Designing a minibinder for a PepSY-like protein

The target is a beta-lactamase-inhibitor-like, PepSY-like protein from Acidaminococcaceae, possibly just one domain of it.

Target sequence: MEKIRVITLCFVLLFGFASFTHAELPASRIALGVQLGAKFEDAKNVFGVPERVTMEEVKSEAYGDFVESTFIYEKESIIVKFYNENAWRIESNGKNGWATPDGVTVGMSLKDMYARLGKEDIKNPAENGETLYWYNHDTKQQVNVGNLYVFVKNGRVSRIVIAYQ

Starting 78-residue binder: MLEIKAFNYNEEIDKFVKFKAYSEKEALEEARKTLKEFGAEEFFEEVKRKVKEFLADKNKTQVSIILGDVIIVVVVKR

Computed backbone of the complex, before any changes:
């Protein structure tokens, strides 16, 4: 039985905090084909054989040295990044029909996204005319359940990212 | 100069190999050695063919060579 090391990053964002409370999204709602922590085989079973793979050795005092593998699905505009063998980031960057469990998909209107997800924790400008809607920001859970990043451009979801912090 | 990276995605072996090569001959010699270390020398002719195709195409800056249904991956970058 493998021991899974939980890696916690301390990241402090200095923004004004409104007194509104938001329900944290559970890990079961933070998925895009697979969940975070998925193995290479899980991603292959769901998305198939990637068209391209990259790999980089990463030096990290906080996490120890590891290999970052990236599975690139160019036809579907899907990217899966692995910390060693475990998915830590999944991206949908095109209108491909992949959706989160709440049904959020690229091409969806902002209004429909809000109807499914509710109010974000943080709303920030992003690159290329996108606006980031960040869910699960600043969670203090002992188990990292992941973040949902929804990017919106011209009133429509332009890309979706789920990732550990 | 060529940068070669190889990773064995076999669940029993978690290996990463990186080296630089300054000729096609050197790249293929080191790739074969790496494949032998992975127990995967049977894939060498496929790797050789794909490296030669990559080197002949001046517009490509890298190639990913996916072996055995994503068991072993070799990336060659200019």
């Amino acid at each position: 039985m493998e021991k899974i090391r939980v890696i916690t990053l301390c990241f402090v964002l200095l923004f004004g905090f409104a007194s509104f409370t938001h329900a944290e999204l559970p890990a079961s709602r933070i998925a895009l084909g697979v969940q975070l922590g998925a193995k290479f085989e899980d991603a292959k079973n769901v998305f198939g054989v990637p068209e391209r793979v990259t790999m980089e050795e990463v030096k990290s005092e906080a996490y120890g040295d590891f290999v970052e593998s990236t599975f690139i699905y160019e036809k579907e505009s899907i990217i899966v990044k692995f910390y060693n063998e475990n998915a830590w980031r999944i991206e949908s960057n095109g209108k491909n029909g992949w959706a989160t469990p709440d049904g959020v998909t690229v091409g969806m209107s902002l209004k429909d996204m809000y109807a499914r997800l509710g109010k974000e924790d943080i709303k920030n400008p992003a690159e290329n005319g996108e606006t980031l809607y960040w869910y699960n920001h600043d969670t203090k859970q002992q188990v990292n359940v992941g973040n949902l990043y929804v990017f919106v451009k011209n009133g429509r979801v332009s890309r979706i990212v789920i990732a550990y912090q | 100069m060529l940068e070669i990276k190889a990773f064995n995605y076999n669940e029993e072996i978690d290996k990463f190999v990186k080296f630089k090569a300054y000729s096609e001959k050197e790249a293929l010699e080191e790739a074969r050695k790496t494949l032998k270390e992975f127990g995967a020398e049977e894939f060498f002719e496929e790797v050789k063919r794909k490296v030669k195709e990559f080197l002949a195409d001046k517009n490509k800056t890298q190639v990913s060579i996916i072996l055995g249904d994503v068991i072993i991956v070799v990336v060659v970058k200019r």

The structures here are computed rather than measured, and so is each effect, which comes from comparing predicted interfaces.

The starting binder lays its sheet against the target's strands. Binder F7, F16 and V73 gather around target M55, while Y9 touches target F40, and I66 and V70 meet target P50. Binder K5 and S64 hydrogen-bond to the target's backbone, and K5 and D69 form salt bridges with target E56 and K44, respectively. All mutations are in the binder.

1. Is the E11F variant a weaker or stronger predicted partner for the target? Much weaker, it appears. Loop residue E11 has no steady contact with the target, yet with phenylalanine there the binder finds no reliable pose. The contacts do not explain why.

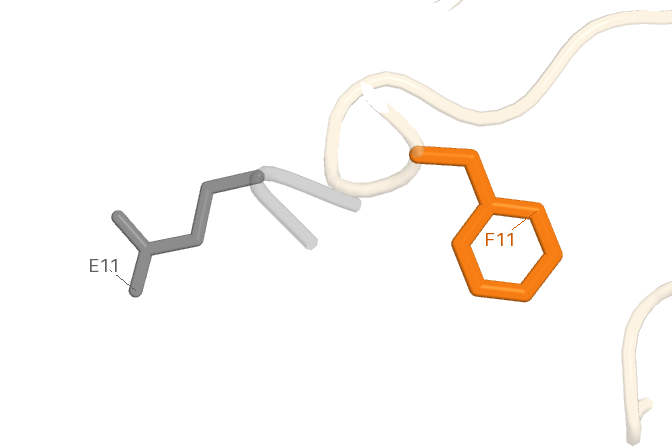
E11F on the earlier pose, with the old side chain gray and the new one orange; target residues, blue in these close-ups, are too distant to appear. Here and below, any dashes link polar atoms that lie close in one sampled model; some don't hold up in repeat predictions, and the text doesn't count them.

2. Would F16D likely compromise the binder's hold? Yes, severely, by prediction. F16, on the second strand, rests against target M55, E57 and V67, and the variant cannot be placed with confidence. Aspartate probably strips cover from a greasy patch while bringing negative charge near E57.

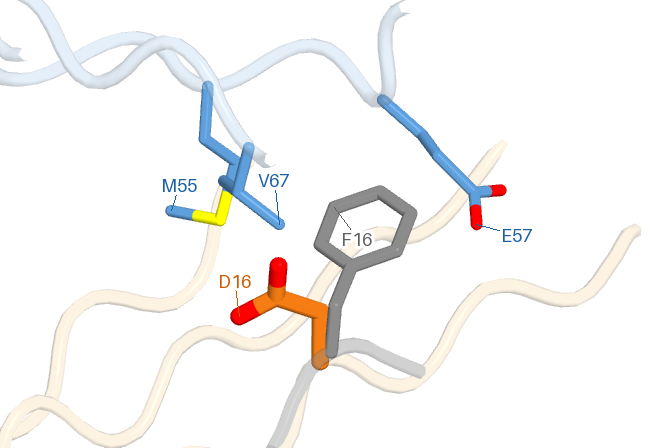
F16D on the earlier pose, beside target M55, E57 and V67.

3. Does F7L/F16L/S64E/D69V outperform the running best in predicted binding? No, it falls far short, with no dependable pose. The mutations shrink two rings lying on target M55 and V67, replace the serine bonded to target V53's backbone, and remove the partner of target K44. Any of these could be responsible.

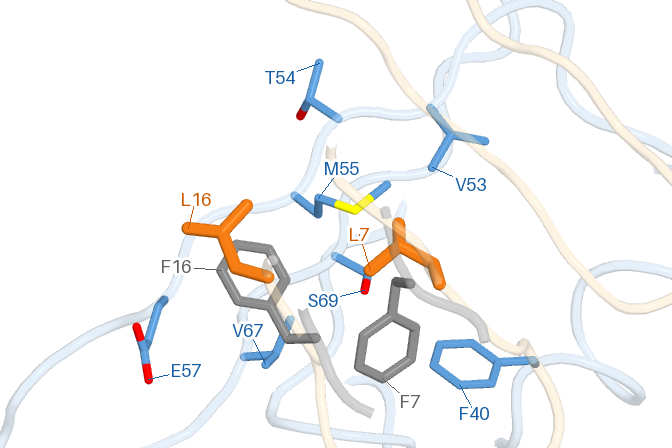
F7L and F16L on the earlier pose, with target residues including F40, M55 and V67.

4. Is Y9N neutral for predicted binding? No, it is highly detrimental. Y9, on the first strand, leans on target F40 and hydrogen-bonds to target S69. The variant's placement is uncertain, perhaps because asparagine is too short and polar to fill in for the ring.

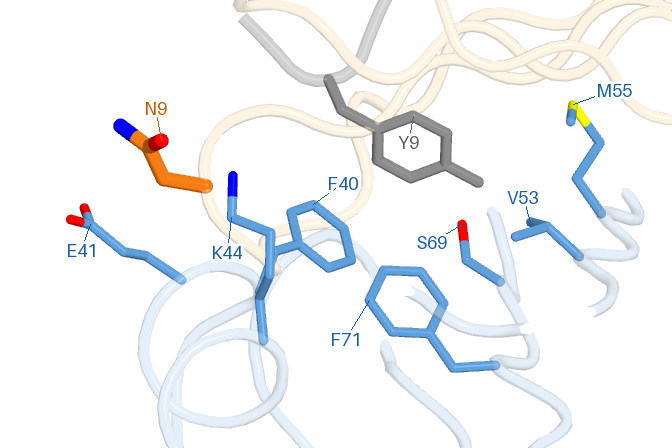
Y9N on the earlier pose, with target residues including F40 and S69.

5. Say we put I66V into the binder: gain, loss or no real change in modelled binding? A large loss. I66, on the third strand, nestles against target P50 and V53. Valine is only one carbon smaller, yet no convincing pose remains, which suggests that this contact needs isoleucine's reach.

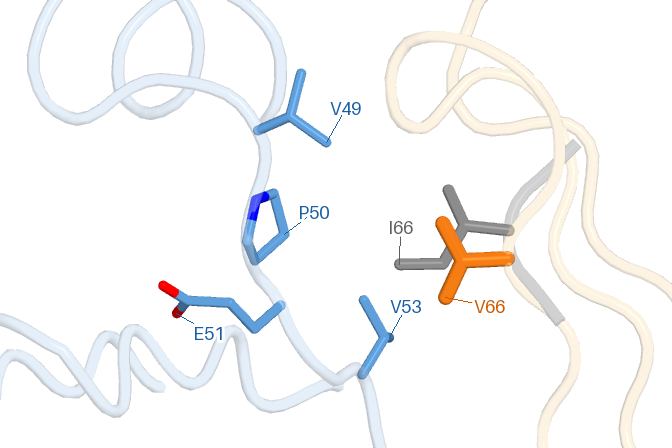
I66V beside target V49, P50, E51 and V53.

6. What does K5R do to predicted affinity? It lowers it sharply. K5, on the first strand, lies against target M55, hydrogen-bonds to its backbone and pairs with target E56. Arginine keeps the charge, but the binder no longer docks reliably. Its broader tip may fit poorly here.

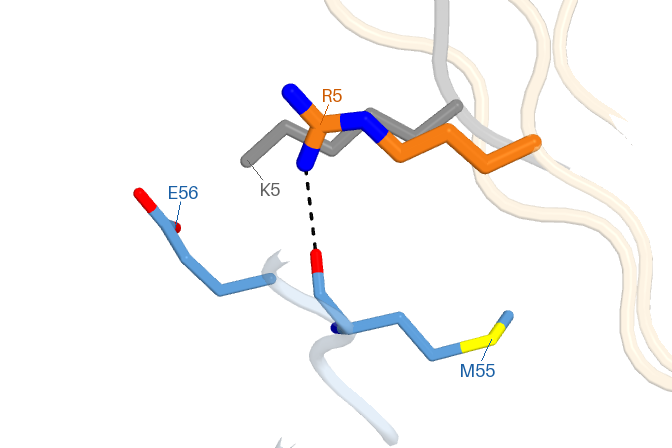
K5R beside target M55 and E56.

7. Is the N8L variant a weaker or stronger predicted partner? Stronger, it appears, and it becomes the running best. Neither side chain at this first-strand position steadily touches the target, so the effect is presumably indirect; leucine generally suits a strand better than asparagine.

The pose shifts. Binder E11 now forms a salt bridge with target K44, though it also nears the like charge of target E41. Binder K5 loses its backbone bond, F7 leaves target F40, and F16 leaves target E57.

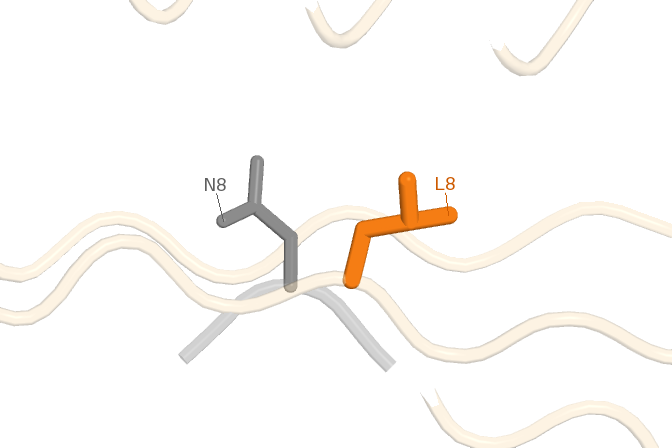
N8L, with no target residue near enough to draw.

8. Would E11D/F16L/K18H/Q62L likely compromise the hold? Yes, the predicted hold is far weaker, and the pose uncertain. In the running best, binder E11 pairs with target K44, F16 covers target M55, V67 and E85, K18 pairs with target E57, and Q62 touches target T54. Shorter side chains and a lost positive charge could all hurt, but their effects cannot be separated.

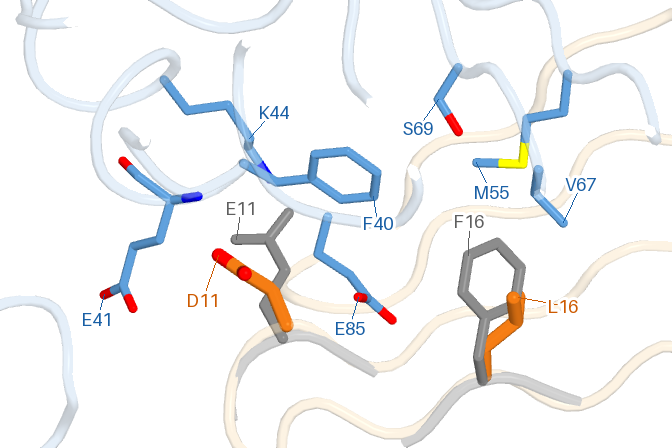
E11D and F16L on the earlier pose, with target residues including K44, M55 and E85.

9. Does E11F, now made alongside L8, outperform the running best in predicted binding? Yes, by a wide margin, and it is carried forward. The glutamate touched target F40, E41 and K44. Phenylalanine keeps those neighbors and adds target V49, P50 and F71, apparently filling a hydrophobic pocket while removing a repulsion with E41.

Binder D69 takes up the salt bridge with target K44, and K5 gains one with target E57. There are costs: binder I66 leaves target V49 and P50, G68 loses a backbone hydrogen bond to K44, and D14 approaches the like-charged E41. The same mutation fared badly in trial 1, so N8L probably brings the pocket within reach.

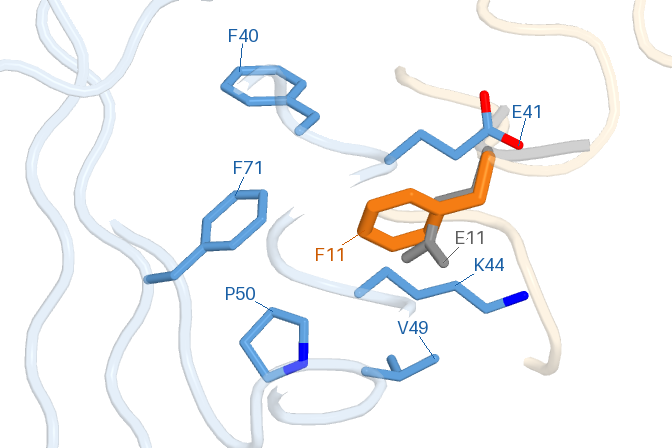
E11F, with the old binder laid onto the new pose, among target F40, E41, K44, V49, P50 and F71.

10. Is I13E neutral for predicted binding? No, it is very damaging. Loop residue I13 makes no lasting target contact, so the contacts cannot account for the variant's lack of a reliable pose. Another negative charge might unsettle the loop that carries F11.

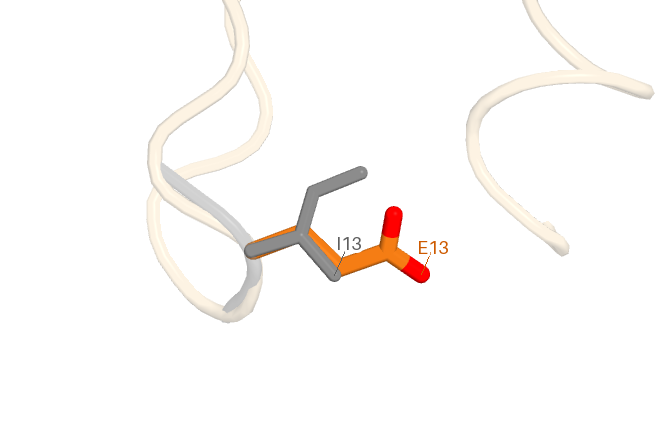
I13E on the earlier pose, with no target residue near enough to draw.

11. Say we introduce K18Y: gain, loss or no real change in modelled binding? No real change, so K18 stays. On the second strand, lysine's salt bridge with target E57 gives way to tyrosine's hydrogen bond and packing against the same residue, while binder F11 loses touch with target E41. The exchange seems roughly even.

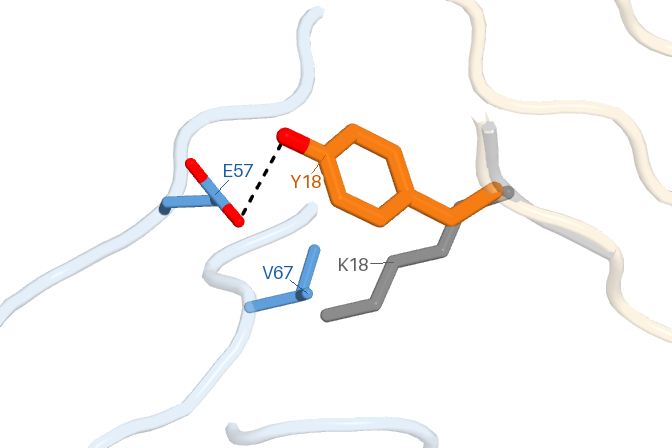
K18Y beside target E57 and V67.

12. What does K5R/F11N/F16M/K18M do to predicted affinity? It lowers it greatly, leaving no trustworthy pose. The mutations take binder F11's ring out of its pocket, remove F16's ring from target M55 and E85, and replace both lysines paired with target E57. Losing F11 is a plausible cause, but this trial does not isolate it.

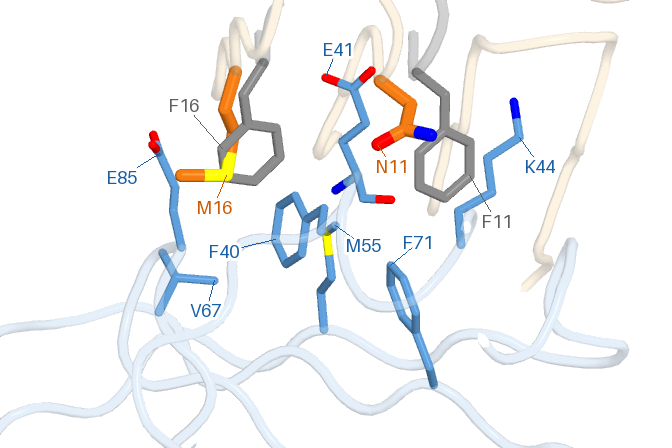
F11N and F16M, with target residues including F40, M55 and F71.

13. Is the F16K variant a weaker or stronger predicted partner? Much weaker, it appears. Lysine forms a salt bridge with target E85 but gives up the ring's packing on target M55, and binder I71 parts from target F71. Since both charges have now fared poorly here, hydrophobic cover seems to matter more than a charge pair.

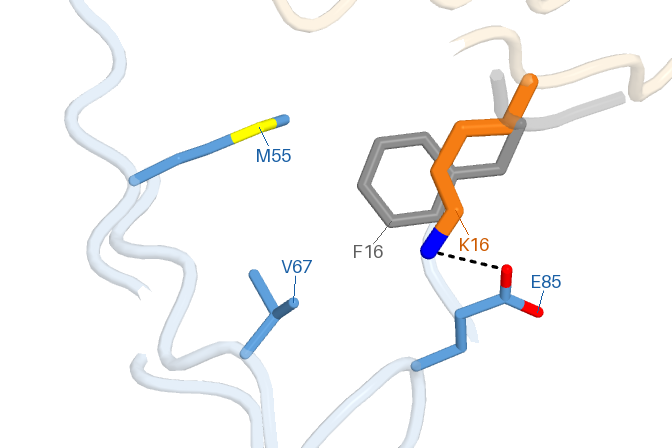
F16K beside target M55, V67 and E85.

14. Would K48E/K50E/Q62E/I72V likely compromise the hold? Unlikely; it is predicted to tighten, and this becomes the running best. Binder positions 48 and 50, in the second helix, and 72, on the fourth strand, have no steady target contact before or after. Binder E62, like the glutamine, touches target T54 and hydrogen-bonds to target M55's backbone. Binder I66 gains contact with target E51, but the contacts explain little, and no single mutation can be credited.

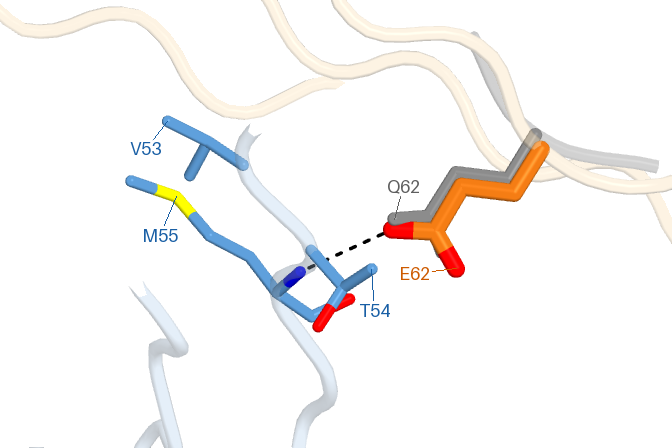
Q62E beside target V53, T54 and M55.

15. Does F7I outperform the running best in predicted binding? No, it underperforms. On the first strand, phenylalanine spans target M55, E56, E57 and V67, whereas isoleucine reaches only the first two. Binder K5 loses its salt bridge, F11 leaves target P50, and F16 trades target E85 for N84. Binder D14 gains contact with E85 and a salt bridge with target K39, apparently too little to replace the ring's breadth.

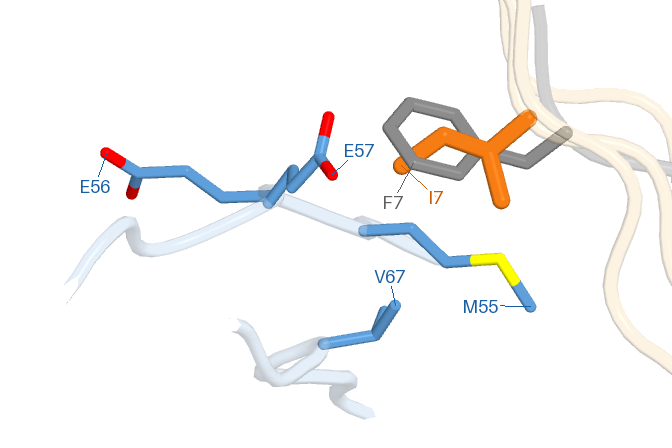
F7I beside target M55, E56, E57 and V67.

16. Is I66Q neutral for predicted binding? No, it is strongly detrimental. Binder I66 now lies against target E51 and R52, whereas glutamine only grazes the target from P50 to V53. Together with I66V, this suggests that the position needs both nonpolar character and enough bulk.

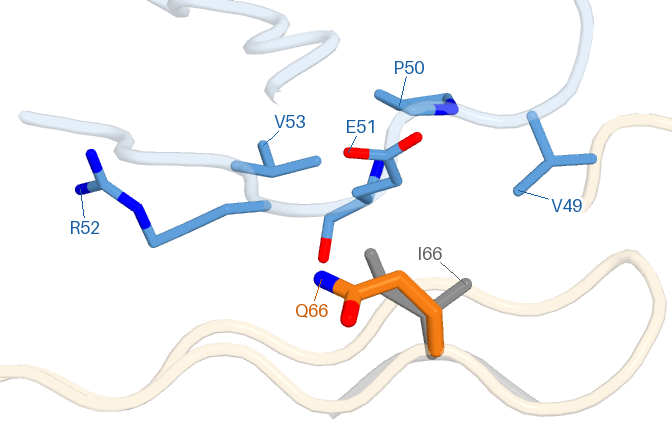
I66Q beside target V49, P50, E51, R52 and V53.

The best design overall comes from trial 14 and carries N8L/E11F/K48E/K50E/Q62E/I72V. Its predicted binding is far better than the start's, and its interface is modelled with confidence.

Final sequence: MLEIKAFLYNFEIDKFVKFKAYSEKEALEEARKTLKEFGAEEFFEEVEREVKEFLADKNKTEVSIILGDVIVVVVVKR

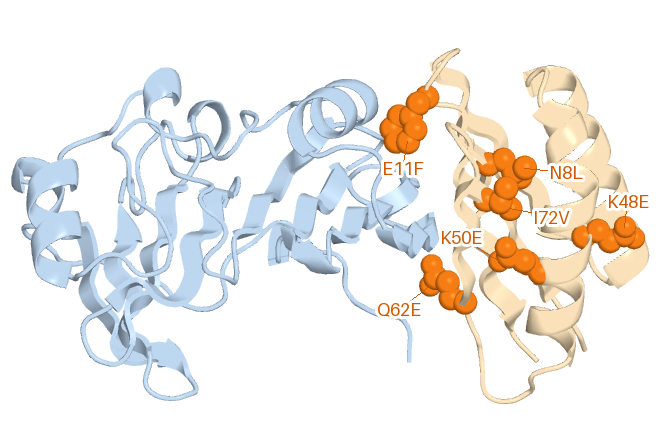
The final complex, with the target pale blue, the binder pale orange and the changed side chains as orange spheres.

For this target, the predictions favor broad hydrophobic cover at two sites. The pocket formed by target F40, K44, V49, P50 and F71 takes binder F11, provided L8 accompanies it, with Y9 resting on F40. The surface around target M55 suits rings at binder positions 7 and 16. Binder I71 and V73 cover target V53, and isoleucine is preferred at binder position 66.

Polar contacts complete the modelled interface. Binder E62 and S64 hydrogen-bond to the target's backbone, D69 pairs with target K44, and K5 and K18 pair with target E57, although tyrosine serves about as well at 18.

The predictions argue against charge at binder position 16, smaller side chains at 7, 9 or 66, glutamine at 66, arginine at 5 and glutamate at 13. Above all, they favor keeping the hydrophobic packing, even when giving it up would buy a salt bridge.